Researcher: The target is the flagellar assembly factor FliW from Synergistales: MGIKVQTIIMGEVEVDEKAIITFPNGLPGFGGAKRWFFAGEDEDVIKWMICLDCGHICLPVTSPEVVDPAYSPHIPEENLKRLRLSSLDEGVLMVVLNLPRDKPWMGTANLLAPIIINPSLRLGEQVVLMDERYSVRTPLVSEEERAKIEQSIEAPKRQGGEE

The starting minibinder is: MFKKALKKQLKEFKKILPGFDESFFEEIEELVKSLDKKTRNKALILMSMIAEGAKILENSGKVSEEEIKEVFKKDLKNLKKYLEAKN

Predicted complex (target, then binder):
Amino acid sequence: MGIKVQTIIMGEVEVDEKAIITFPNGLPGFGGAKRWFFAGEDEDVIKWMICLDCGHICLPVTSPEVVDPAYSPHIPEENLKRLRLSSLDEGVLMVVLNLPRDKPWMGTANLLAPIIINPSLRLGEQVVLMDERYSVRTPLVSEEERAKIEQSIEAPKRQGGEE
Amino acid sequence: MFKKALKKQLKEFKKILPGFDESFFEEIEELVKSLDKKTRNKALILMSMIAEGAKILENSGKVSEEEIKEVFKKDLKNLKKYLEAKN
């Protein structure tokens, strides 16, 4: 059984009911929208979560290990219970990205509030951690690299895109 | 200090919804101030995430300013319900 959704990134798609992930408490920052599906190939670093009820609303996500290879959050037992997970290993973790179009080097990931999905039951929740190791706005590019990019943009160089 | 961070966050909200009901923001401020330290910190994080959601929708280039504001209003109402439940 499929639902036709008009999307920004793929045009019209037919979404299998089994591909829908339900967020019973919604996603903060997106109006409490509860029904979402993923778009993107398995090998894509950035995937898209698309709102089933408003296909032009989408948000970029990635695996937290892409941002921090040592990512090891402690997920409270109550969150795992709401998701019907016996352990975090049974779930899928994703983190929301903010990708400014004019300044891609200023992109960030929210490692403090991972999205956790029970893929078997198709349930999701965004969990705000109380863990000082992680930030809502974790830079995708280090501050050192950001400074080099900004320096490169300001310095007059050859015209015509040779850099 | 949480009071400075709270004022900064409310200022950001007002930029997204200029002219929105000021008494609503005052209620949010009072609800946050009455929470314990751990819950206040979580609330500030949620407020930051709500503002970030508006930026993400803006960056998509396909969501109108009016729809962004309507989504944001829903987020604010959900935030208030969360804060009330924690008091």

Modeller: Every structure and binding outcome here is a computer prediction, not a measurement.

Researcher: Is the binder with D75S stronger or weaker than the start, our first reference?

Modeller: Weaker, by prediction. Binder D75, on helix 4, hydrogen-bonds to the backbone of target loop residues G29, F30 and G31. The variant cannot be placed reliably, but serine is probably too short to replace those bonds, and it lacks the charge that suits backbone NH groups.

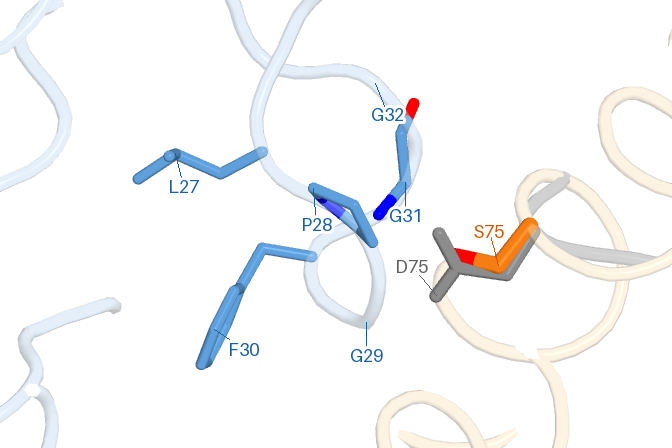
D75S overlaid on the reference pose, with the old side chain gray, the new one orange, and target residues, including G29, F30 and G31, blue. In every panel, a dashed line is a polar contact in that particular model; the text goes by what most predictions agree on, which may be fewer bonds.

Researcher: Does M49Q push affinity up or down?

Modeller: Down, in the prediction. Binder M49, on helix 3, rests against target P28, A113, Q126 and V128. No dependable pose emerges with glutamine, whose polar amide presumably suits this largely nonpolar patch poorly.

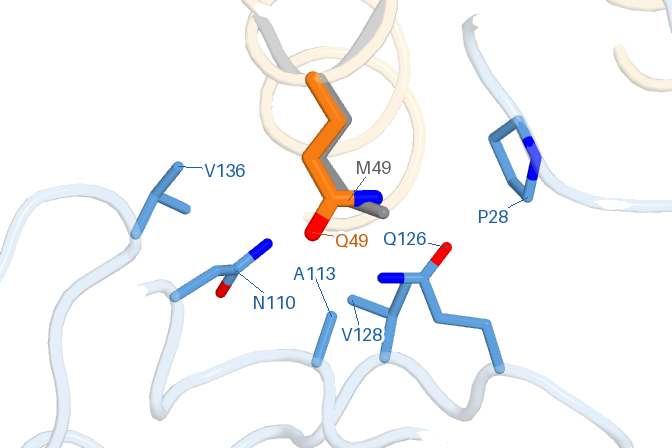
M49Q overlaid on the reference pose, near target P28, A113, Q126 and V128.

Researcher: How would binding shift with K38R and I50V?

Modeller: It is expected to weaken. On binder helix 3, K38 only grazes target M130, and I50 target G29. The variant's placement is uncertain, and such faint contacts don't explain the loss.

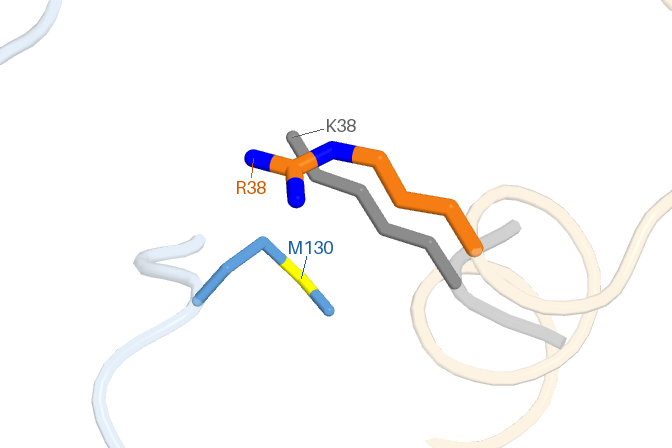
K38R beside target M130.

Researcher: Is the variant with K38E, I56F, L57V and K74D better, worse or the same?

Modeller: Far worse in predicted binding, with no trustworthy pose. In the reference, binder I56 and L57 share target F30, with I56 also meeting target L97 and N98, and L57 target I57. Binder K74 lies against target G31. Reshaping the hydrophobic pair may spoil its fit, but the two charge reversals could also contribute.

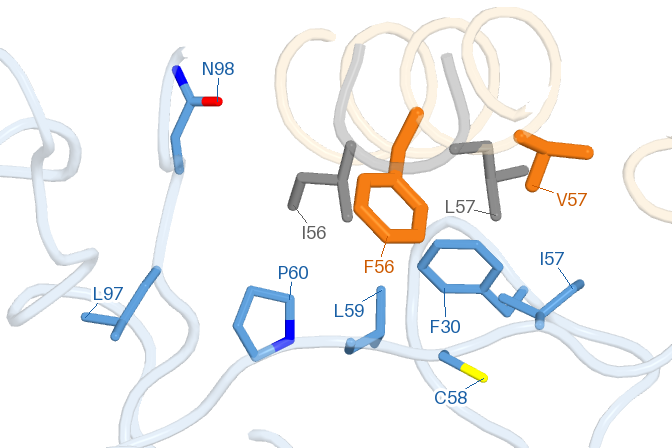
I56F and L57V among target F30, I57, L97 and N98.

Researcher: Do N59M and D75M make a stronger binder or a weaker one?

Modeller: A weaker one, as modelled. Binder N59, on helix 3, hydrogen-bonds to target N98 and touches L99 and P100, while binder D75 holds the target's G29 loop. The new pose is unresolved, but methionine's side chain can replace neither set of hydrogen bonds, so either change could be responsible.

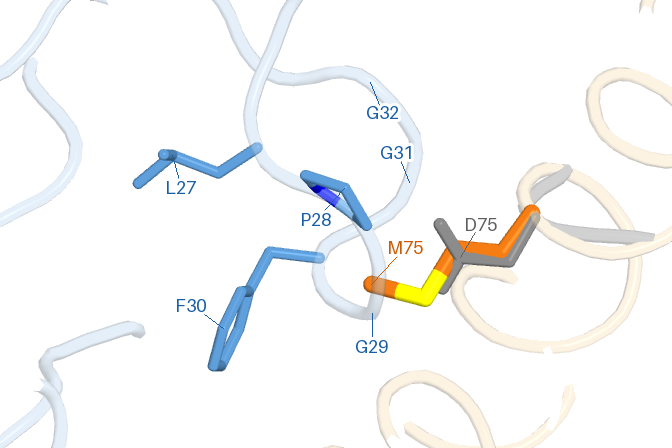
D75M overlaid on the reference pose, beside target G29, F30 and G31.

Researcher: Which way does E52L move affinity?

Modeller: Down, the prediction says. Binder E52, on helix 3, hydrogen-bonds to target N98 and forms a salt bridge with target R137. Leucine can do neither, which likely explains the loss, though its own position is uncertain.

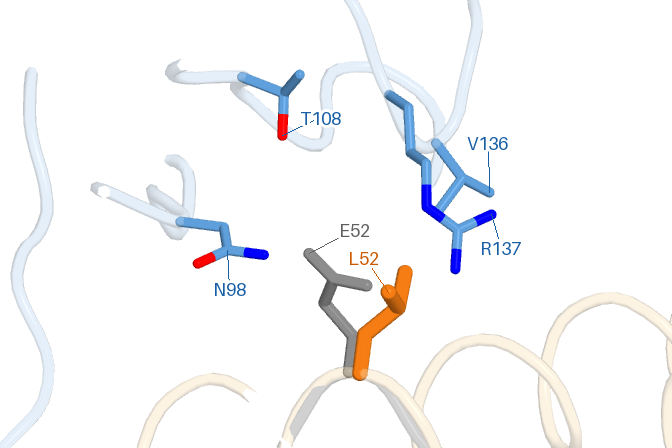
E52L overlaid on the reference pose, near target N98 and R137.

Researcher: What happens to binding with M49Q, I50A, I56V and E67R?

Modeller: It is predicted to weaken sharply, leaving no reliable pose. The unfavorable M49Q returns, two binder isoleucines shrink, and helix 4 gives up E67, which hydrogen-bonds to target H56. Several losses may add up, but their shares can't be separated.

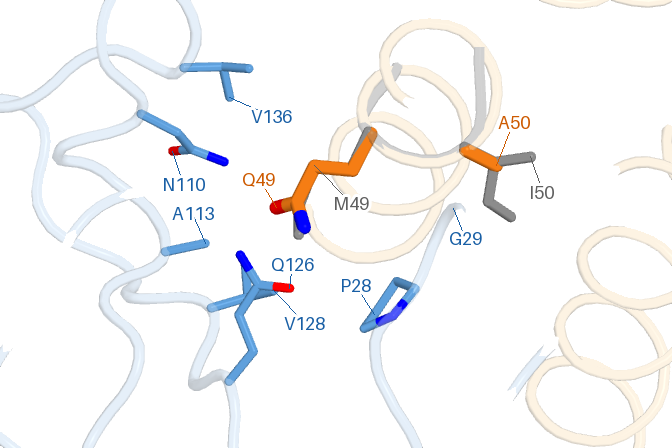
M49Q and I50A overlaid on the reference pose, near target P28, G29, A113 and V128.

Researcher: Is I45Y better, worse or the same as the reference, still our starting design?

Modeller: Better in computed binding, so it becomes the reference. Binder I45, on helix 3, contacts target L112 and V128. Tyrosine keeps both and reaches target M130, while binder E52 gains contact with target V136. The broader ring probably covers more of this hydrophobic surface.

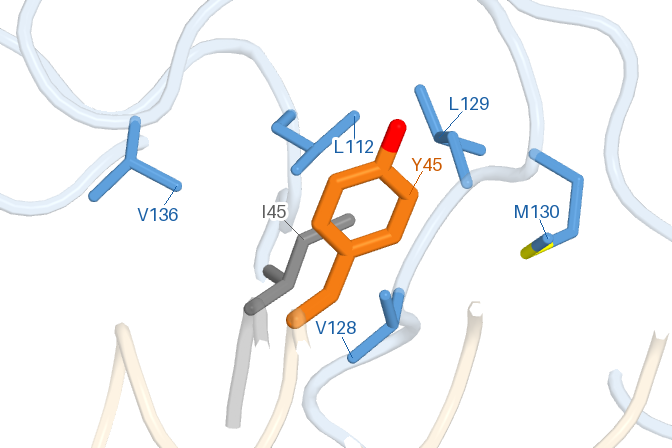
I45Y against target L112, V128 and M130.

Researcher: Does adding N41W give a stronger binder or a weaker one?

Modeller: Neither; predicted binding is about equal, so N41 stays. Both side chains merely brush target M130 from helix 3, suggesting that the extra bulk finds little use. Binder E52 loses its contact with target V136 at no evident cost.

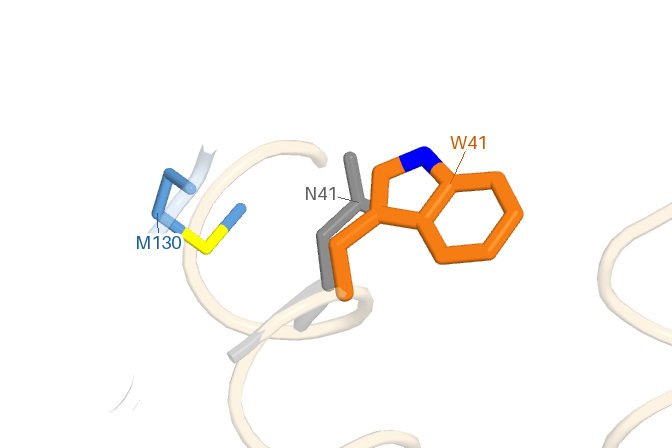
N41W beside target M130.

Researcher: Do K62F and V71T raise or lower affinity?

Modeller: They raise predicted affinity, and both enter the reference. In a binder loop, K62 meets target I8 and I9; phenylalanine keeps those and adds target W48 and C58. On helix 4, T71 sits against target F30 as valine does. The ring's wider hydrophobic contact is a plausible cause, but neither change appears alone.

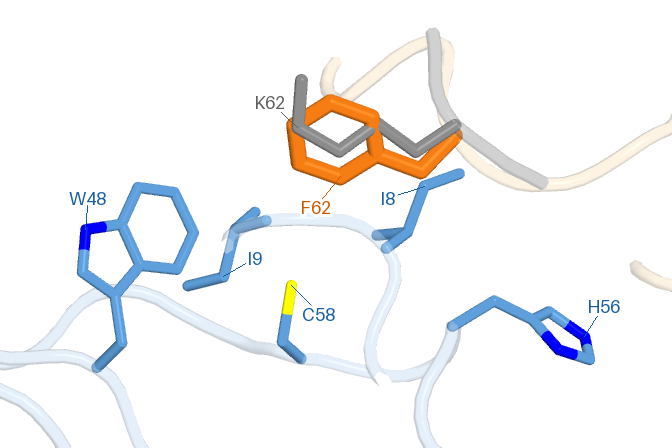
K62F among target I8, I9, W48 and C58.

Researcher: How would binding respond to E12Q and S60Y?

Modeller: It is expected to weaken greatly, so neither is kept. Binder E12, on helix 1, forms a salt bridge with target R137, which glutamine hardly reaches. Binder S60 only skims target R101, whereas Y60 contacts target W48, P60 and L99 and gains hydrogen bonds with L97 and R101. The lost charge pair may outweigh those gains, or tyrosine may fit awkwardly. More contacts need not mean a better design.

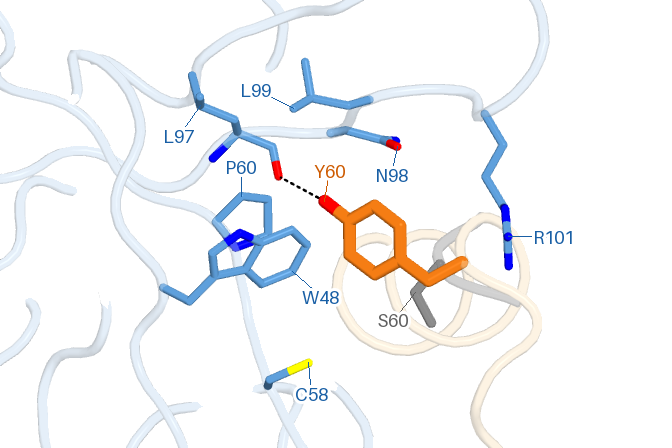
S60Y among target W48, P60, L97, L99 and R101.

Researcher: Is the variant with Y45W, I50V, A54Q and I56T better, worse or the same?

Modeller: Far worse for predicted binding, and its placement is unclear. It alters binder Y45, on the target's L112 patch, and I56, on target F30 and N98. Binder I50 and A54 lightly touch target G29. Crowding by tryptophan or glutamine, or lost hydrophobic contact elsewhere, could each matter.

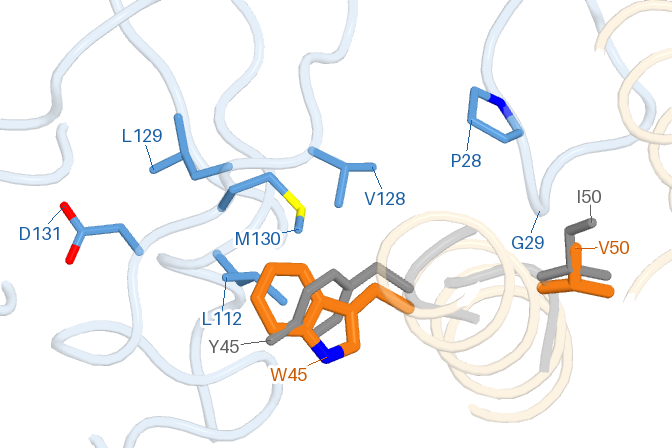
Y45W and I50V near target P28, G29, L112, V128 and M130.

Researcher: Stronger or weaker with G53S and I56T?

Modeller: Much weaker, as modelled. Binder G53, on helix 3, just reaches target G29 and F30. Serine presses on both and hydrogen-bonds to the backbone of target P28, and binder I50 and D75 gain contacts with that loop. Meanwhile, T56 loses isoleucine's packing against target F30 and N98. That loss, or crowding by serine, may be to blame.

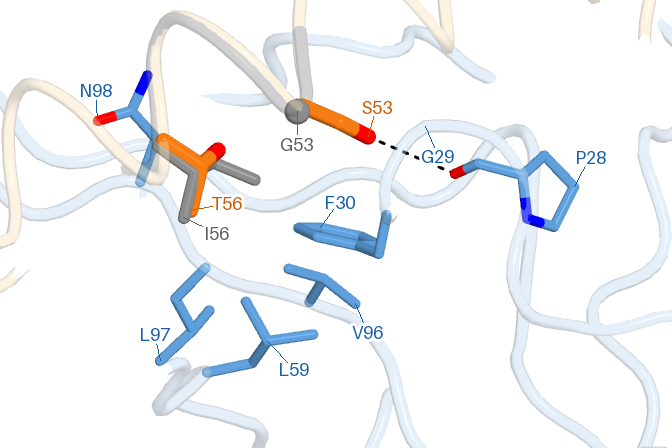
G53S and I56T near target P28, G29, F30 and N98.

Researcher: Does G53N alone send affinity up or down?

Modeller: Far down, by prediction. There is no credible pose to inspect, but glycine probably lets the binder's helix lie close to target G29 and F30, where a side chain has little room. That would also fit the serine variant.

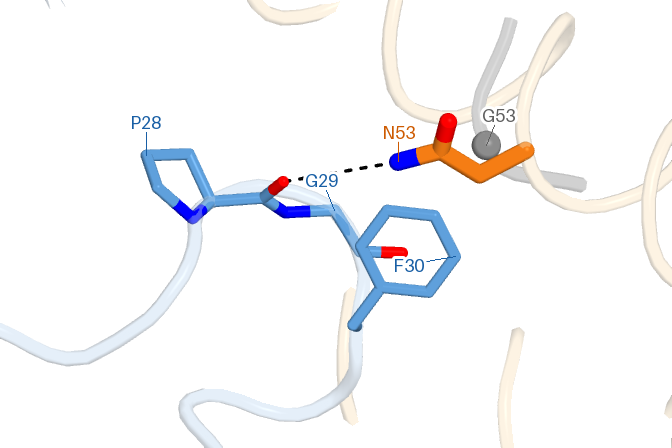
G53N beside target P28, G29 and F30.

Researcher: How would binding shift with K15E, N41K, M49V and A51N?

Modeller: It is predicted to strengthen, and all four are kept. Where binder N41 only grazes target M130, lysine lies against it and forms a salt bridge with target E132, so charge may offer what tryptophan's bulk does not. Binder V49 retains target P28 and A113 but gives up Q126 and V128; unlike glutamine, it stays nonpolar. Binder I50 gains target P28, and Y45 loses target V128. Binder positions 15 and 51 make no consistent contact before or after. No single change can take the credit.

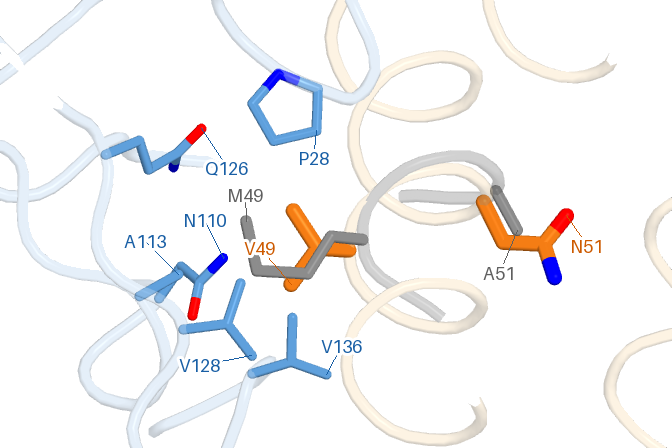
M49V and A51N, with target P28, A113, Q126 and V128.

Researcher: Which design is best overall?

Modeller: The one carrying K15E, N41K, I45Y, M49V, A51N, K62F and V71T, with a confidently modelled interface and far better predicted binding than the start: MFKKALKKQLKEFKEILPGFDESFFEEIEELVKSLDKKTRKKALYLMSVINEGAKILENSGFVSEEEIKETFKKDLKNLKKYLEAKN

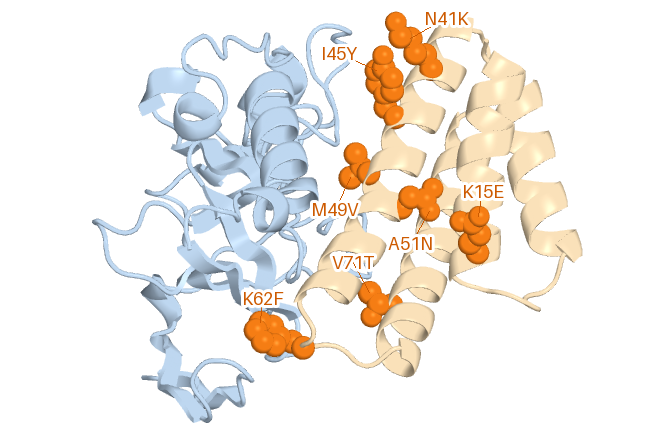
The final complex, with the target pale blue, the binder pale orange, and side chains that differ from the start as orange spheres.

Researcher: What does this target want from a binder?

Modeller: The predictions favor a hydrophobic face on helix 3: Y45 against target L112 and M130, nonpolar residues at 46, 49 and 50 around target P28, and I56 and L57 on target F30, with glycine at 53 to allow a close approach. An aromatic at binder position 62, facing target I8, I9 and W48, also looks useful, though that evidence comes from a paired change.

Around this core they favor matched polar partners: binder D75 for the target backbone from G29 to G31, and E52 for target N98 and R137. Combined changes give less certain support to binder E12 for target R137, K41 for target E132, N59 for target N98, and E67 for target H56.

They disfavor removing the carboxylate at binder position 52 or 75, placing glutamine at 49, or adding a side chain at 53. Every variant replacing I56 also fares far worse, although always alongside other changes.